# Changes to a minibinder against an Actinomycetes prevent-host-death protein

The target was a prevent-host-death protein from Actinomycetes, or possibly one domain of it.

Target sequence: MSLVADYGSFTDARNHLKDVLDATARGRTVTVRRDEQLTAVLPAEKLRTFFFRTVSPRVEVFKEGEVVVALMKDRPFVSEGSDVNEALDDLALSLREYAEDWEDRLQHAPNHANAWALVQLVKLSTDEQLLEWLDHGGE

Starting binder sequence: MSRALDVQLRHIARQVIRRKLDLEYALEALERMARRKGIDDEEEFRQMLRRFAEALVEEWEEARRR

Predicted structure:
């Protein structure tokens, strides 16, 4: 038995779009059924903070000669800079490039399927929020 | 190539050897890394791939000793 949606059709949700957005502004998740698809509409900030706490960046930062290297454990994201801030800025740009590639062509490849949460976090974050995640994310 | 680049290549190689990353994904990551670093010369990119292959061997040998 499938979930009963708050709005059972595209037309129903469209006719009540203000109510949908008002509900999500209060922090509620609204469900919409369109054919066989069940979709959730939810506050972007709550989704971002959920991923902030559940997706671990596992960043390691260290000096290699005069260069600072930053990398993410268990993931292929690496960067370098003249100081920690530059290295983390470069790491964040690498994540944004990956997120774009993921949405464009990689999301259905088996070896990239488990990156969905990471990509959503990246896409929902401002640059400042993404840097904060690299520093404090995942707990 | 710099030592910092070698460390980065070794990190990716380590993920492959530890089976956290498949080789196809690793090669895609190397292409993105080359793009980020402005490496668009074919010979320079081939040299990077050679260094990565060396890193794979080194990580494989290290993993077998444990």
């Amino acid at each position: 038995m499938s979930l009963v949606a708050d709005y059972g059709s595209f037309t129903d949700a469209r006719n009540h779009l203000k109510d949908v957005l008002d509900a999500t502004a209060r922090g509620r998740t609204v469900t919409v059924r369109r054919d066989e698809q069940l979709t959730a509409v939810l506050p972007a900030e709550k989704l971002r903070t959920f991923f902030f706490r559940t997706v671990s960046p596992r960043v390691e930062v260290f000096k290699e000669g005069e260069v600072v290297v930053a990398l993410m454990k268990d993931r292929p994201f690496v960067s370098e800079g003249s100081d920690v801030n530059e290295a983390l800025d470069d790491l964040a740009l690498s994540l944004r490039e990956y997120a774009e590639d993921w949405e464009d062509r990689l999301q259905h490849a088996p070896n990239h399927a488990n990156a969905w949460a990471l990509v959503q976090l990246v896409k929902l974050s401002t640059d400042e929020q993404l840097l904060e995640w690299l520093d404090h994310g995942g707990e | 190539m710099s030592r910092a680049l070698d460390v980065q290549l070794r990190h990716i190689a380590r993920q492959v050897i530890r089976r956290k990353l498949d080789l196809e994904y690793a090669l895609e990551a190397l292409e993105r890394m080359a793009r980020r670093k402005g490496i668009d010369d074919e010979e320079e990119f081939r040299q990077m791939l050679r260094r990565f292959a060396e890193a794979l061997v080194e990580e494989w040998e290290e993993a077998r000793r444990r």

All structures and effects on binding were computed with a model, and none was measured.

1. Changing His11 to Asn in the binder's first helix gave a much poorer predicted binder. Histidine had rested against target Leu71 and Val78 and hydrogen-bonded to the backbone of target Met72 and Arg75. Asparagine kept only the Val78 contact, probably because its smaller amide could not span the same site.

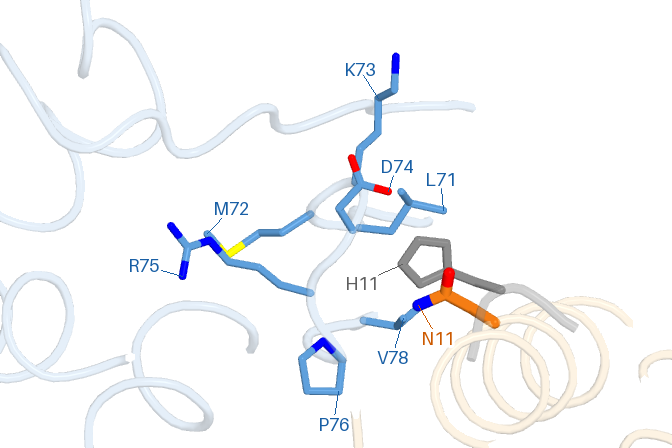
His11 to Asn, with the old side chain gray, the new one orange, and target residues including Leu71, Met72, Arg75 and Val78 blue. These views use one predicted model apiece and draw its polar contacts as dashes; the text counts only contacts that most of the models share.

2. Arg32 to Tyr, in the second helix of the starting design, was a predicted loss. Arginine had lain against target Tyr98 and formed a salt bridge with target Asp101, despite the nearby positive charge of target Arg105. Tyrosine touched and hydrogen-bonded to Asp101, apparently too little to replace the charge pair and the Tyr98 contact.

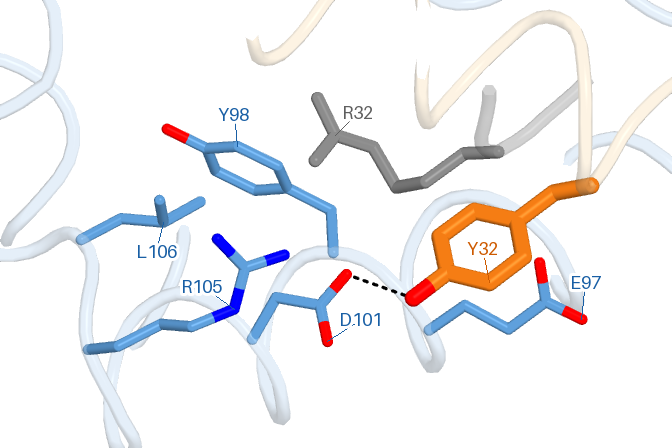
Arg32 to Tyr, with target Tyr98, Asp101 and Arg105.

3. Met33 to Gln, also in the second helix, produced a better predicted binder, which became the incumbent. Methionine had only grazed target Val78, whereas glutamine hydrogen-bonded to its backbone. Giving a polar partner to this target strand plausibly explained the gain, although contacts also changed around binder Gln15 and Tyr25.

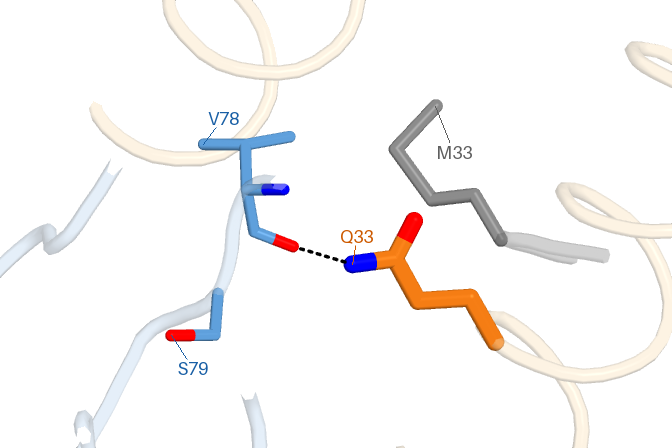
Met33 to Gln, with target Val78 and Ser79.

4. Tyr25 to Asp, in the binder's second helix, left predicted binding about the same, and the incumbent was kept. The ring had contacted target Tyr98, Asp101 and Leu106, with a hydrogen bond to Asp101. Aspartate instead formed a salt bridge with target Arg105, seemingly an even trade of packing for charge pairing.

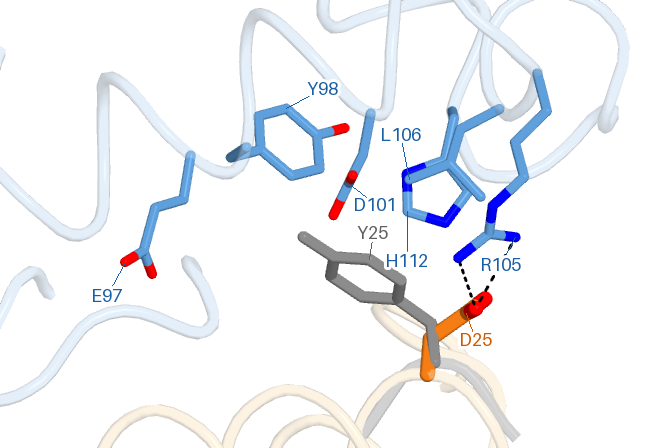
Tyr25 to Asp, with target Tyr98, Asp101, Arg105 and Leu106.

5. Arg32 to Tyr, now made in the binder carrying Gln33, brought a large predicted loss. The incumbent's arginine paired with target Asp101, but the variant could not be placed reliably on the target. As in step 2, removing the positive charge was a likely cause.

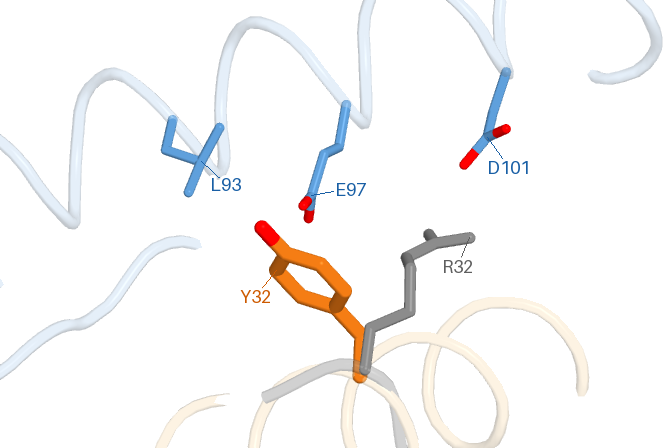
Arg32 to Tyr, laid onto the earlier design's pose, with target Leu93, Glu97 and Asp101.

6. Gln8 to Phe in the first helix, together with Lys20 to Gln in the loop, made a poorer predicted binder. Phenylalanine stayed against target Val78 but lost glutamine's contact and hydrogen bond with target Glu80, and the binder shifted. Lys20 had only brushed the target, and its replacement made no lasting contact. This step alone could not separate the two changes.

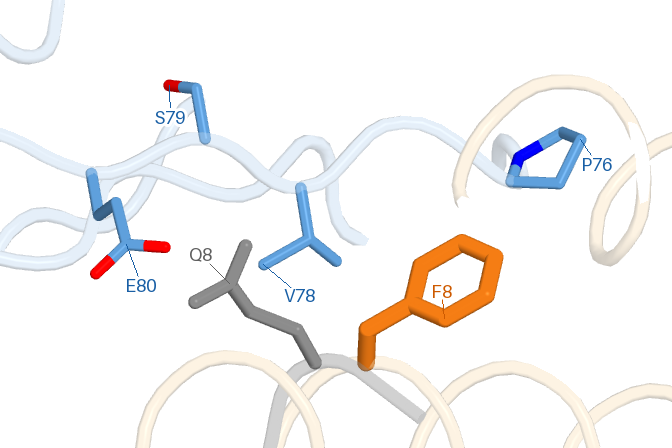
Gln8 to Phe, with target Val78 and Glu80.

7. Combining Gln8 to Phe with Arg32 to Tyr caused a large predicted loss. The changes removed the binder's polar partners for target Glu80 and Asp101, one from each helix. No dependable bound arrangement emerged, so the contacts of the new rings were unknown.

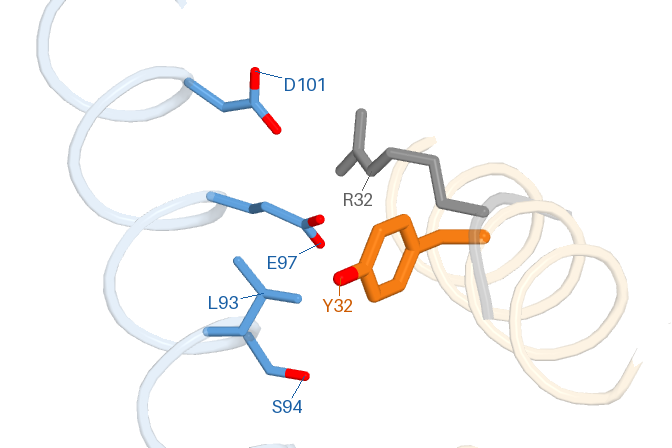
Arg32 to Tyr, with the variant overlaid on the earlier pose beside target Glu97 and Asp101.

8. Glu28 to Asp, in the second helix, yielded a much poorer predicted binder. Both acids formed a salt bridge with target Arg105, although aspartate is shorter by a methylene group. The contacts did not explain so large an effect.

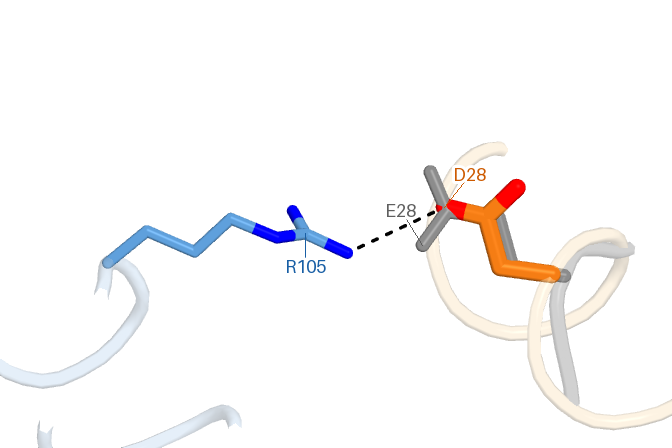
Glu28 to Asp, with target Arg105.

9. Arg36 to Met, further along the binder's second helix, was a large predicted loss. Arginine had engaged a target helix through salt bridges to Asp90 and Glu97, a hydrogen bond to Ser94 and packing against Leu93. The variant's position was uncertain, but a neutral, nonpolar chain was presumably ill suited to this acidic patch.

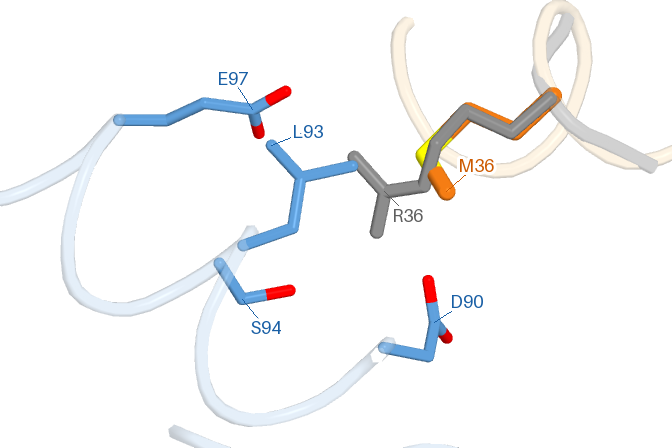
Arg36 to Met, laid onto the earlier pose, with target Asp90, Leu93, Ser94 and Glu97.

10. Gln15 to Lys in the first helix and Lys37 to Tyr in the second together gave a much poorer predicted binder. Gln15 had lain along target Asp74, Arg75 and Pro76, and Lys37 against target Glu80. Without a trustworthy model of the new complex, neither change could be singled out.

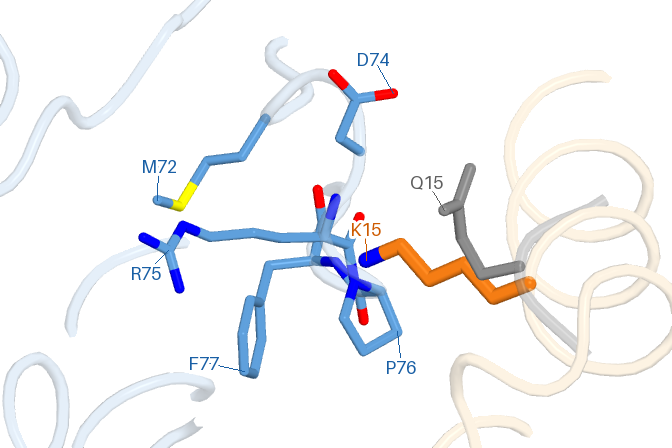
Gln15 to Lys, with the variant overlaid on the earlier pose beside target Asp74, Arg75 and Pro76.

11. Arg3 to Glu in the binder's first helix, paired with Lys20 to Asp in its loop, led to a large predicted loss. Arginine's salt bridge with target Glu64 gave way to a close approach of negative charges, while binder Asp20 merely skimmed target Asn111. Repulsion at Glu64 was a plausible contributor, though it was not tested alone.

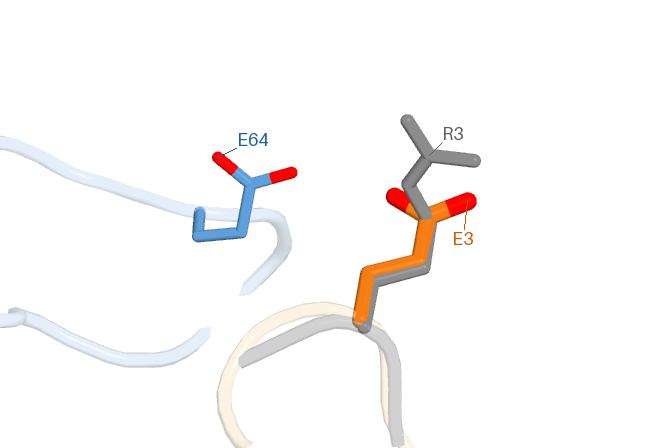
Arg3 to Glu, with target Glu64.

12. Arg3 to Met made a poorer predicted binder. Methionine still leaned on target Glu64 but could not form the salt bridge, and it apparently offered nothing in return. The loss was milder than in step 11, consistent with the absence of repulsion.

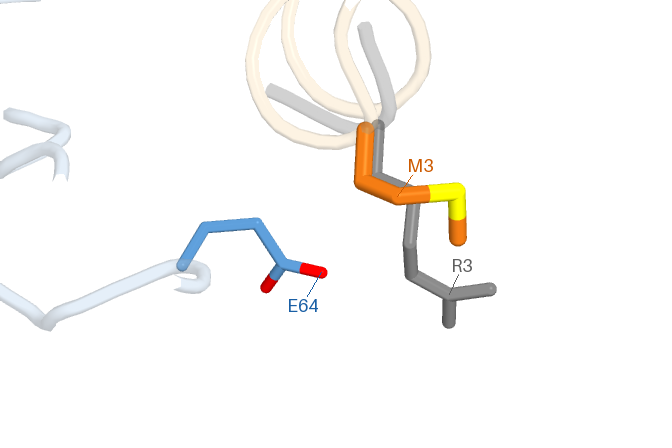
Arg3 to Met, with target Glu64.

13. Gln8 to Phe on its own was a large predicted loss. The hydrogen bond to target Glu80 disappeared, and binder Ile12 moved from target Val78 to Pro76. The bulky ring probably both removed a polar interaction and disturbed neighboring packing. The contacts did not show why step 6 had cost less.

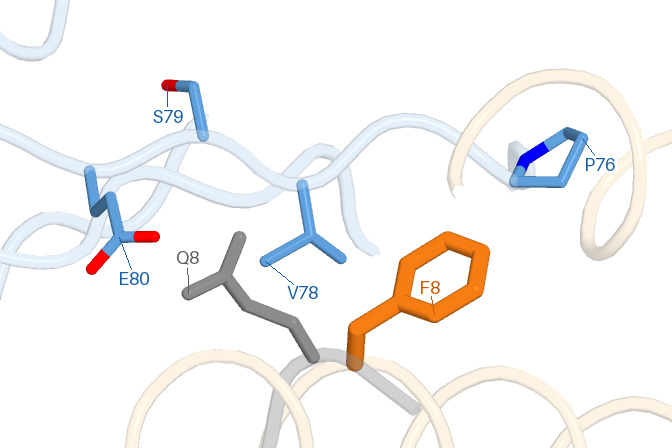
Gln8 to Phe, with target Pro76, Val78 and Glu80.

14. Arg3 to Pro, together with Leu21 to Gln in the binder's loop, brought a predicted gain, and both changes joined Gln33 in the incumbent. Proline touched target Glu64 without a salt bridge, so that bridge was evidently dispensable. Gln21 stayed against target Pro76 but lacked Leu21's backbone hydrogen bond to target Asn111. Elsewhere, binder His11 gained contact with target Lys73, and binder Arg19 with target Asp74. Proline often suits the first turn of a helix and glutamine an exposed loop, but neither could be credited separately.

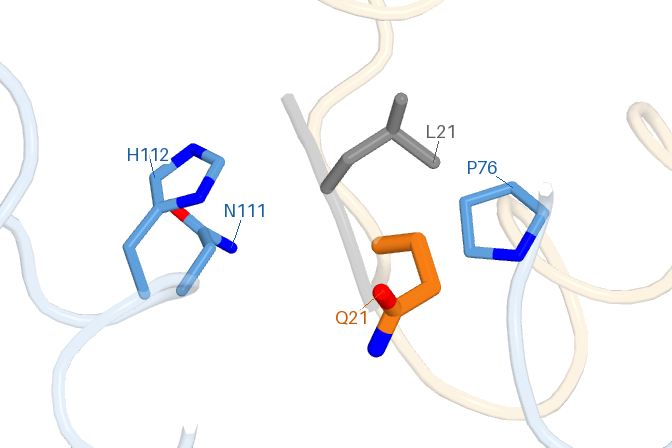
Leu21 to Gln, with target Pro76, Asn111 and His112.

15. Arg36 to Leu gave a much poorer predicted binder than the new incumbent. Leucine touched only target Ser94, with no hydrogen bond to it and no salt bridges to target Asp90 and Glu97. Taken with step 9, this suggested that the site favored arginine's reach and charge over hydrophobic bulk.

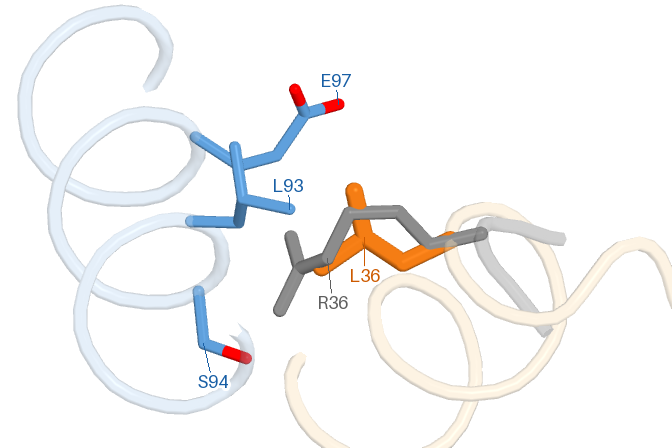
Arg36 to Leu, with the old binder laid onto the new pose beside target Leu93, Ser94 and Glu97.

16. Gln8 to Phe combined with Glu28 to Asp produced a large predicted loss. The binder shifted, its residue 8 again lost the hydrogen bond to target Glu80, and its residue 28 exchanged the salt bridge with target Arg105 for a hydrogen bond to target His112. Each change had been costly alone in the previous incumbent, and pairing them gave no rescue.

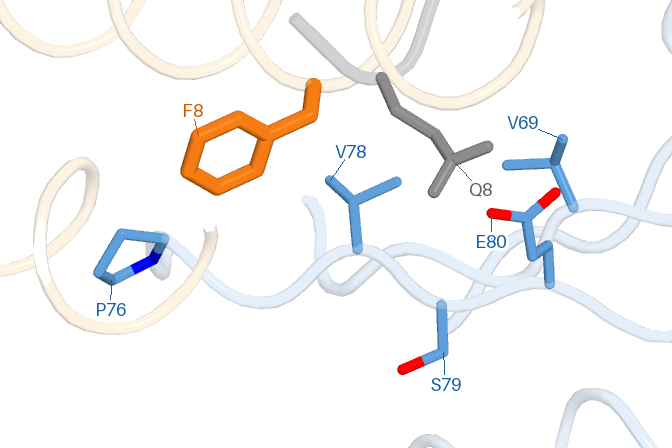
Gln8 to Phe, with target Val69, Val78 and Glu80.

17. Tyr25 to Asp with Ala29 to Phe, both in the second helix, resulted in a much poorer predicted binder. Tyr25 had contacted target Tyr98, Asp101 and Leu106, whereas Ala29 had no persistent target contact. The variant found no reliable placement. Since Asp25 had been tolerated in step 4, crowding by phenylalanine was possible, but that change was never made alone and the incumbent had since changed.

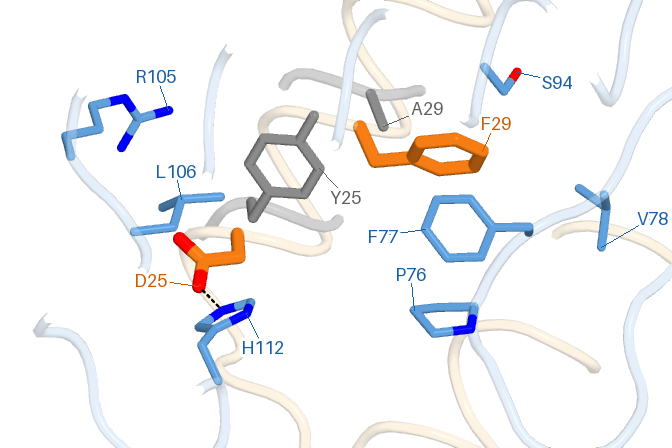
Tyr25 to Asp and Ala29 to Phe, with target residues including Pro76, Phe77, Arg105 and Leu106.

The best design overall came from step 14 and carried Arg3 to Pro, Leu21 to Gln and Met33 to Gln. It was a much better predicted binder than the starting design, and its interface was modelled with confidence.

Final binder sequence: MSPALDVQLRHIARQVIRRKQDLEYALEALERQARRKGIDDEEEFRQMLRRFAEALVEEWEEARRR

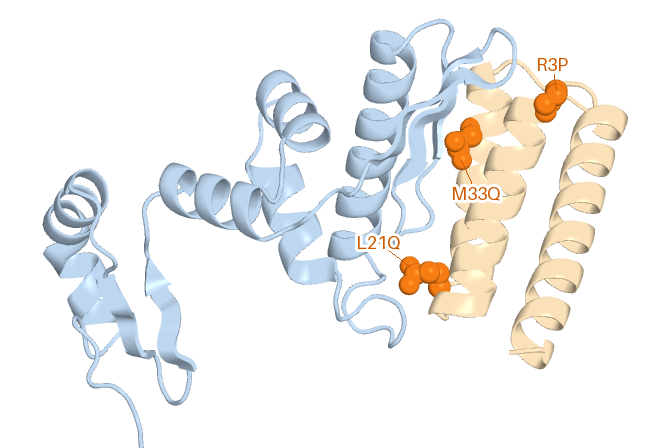
The final complex, with the target pale blue, the binder pale orange and the side chains that differ from the start as orange spheres.

The predictions favored polar side chains that could hydrogen-bond along the target's strands and adjoining loop. Binder His11 met the backbone of target Met72 and Arg75, binder Gln8 met target Glu80, and binder Gln33 met the backbone of target Val78. The binder's Ala4, Val7 and Ile12 added nonpolar packing, though they were never varied. On the second helix, the predictions favored long, charged side chains: Arg36 for target Asp90 and Glu97, Arg32 for target Asp101, and Glu28 for target Arg105. Binder position 25 accepted tyrosine or, as a single change, aspartate, while Pro3 and Gln21 were favored as a pair.

The predictions disfavored phenylalanine at binder position 8, asparagine at 11, aspartate at 28, tyrosine at 32 and nonpolar residues at 36. Methionine, and probably glutamate, were also disfavored at position 3. Every attempt to replace a polar interface side chain with a large nonpolar or aromatic one gave a poorer predicted binder.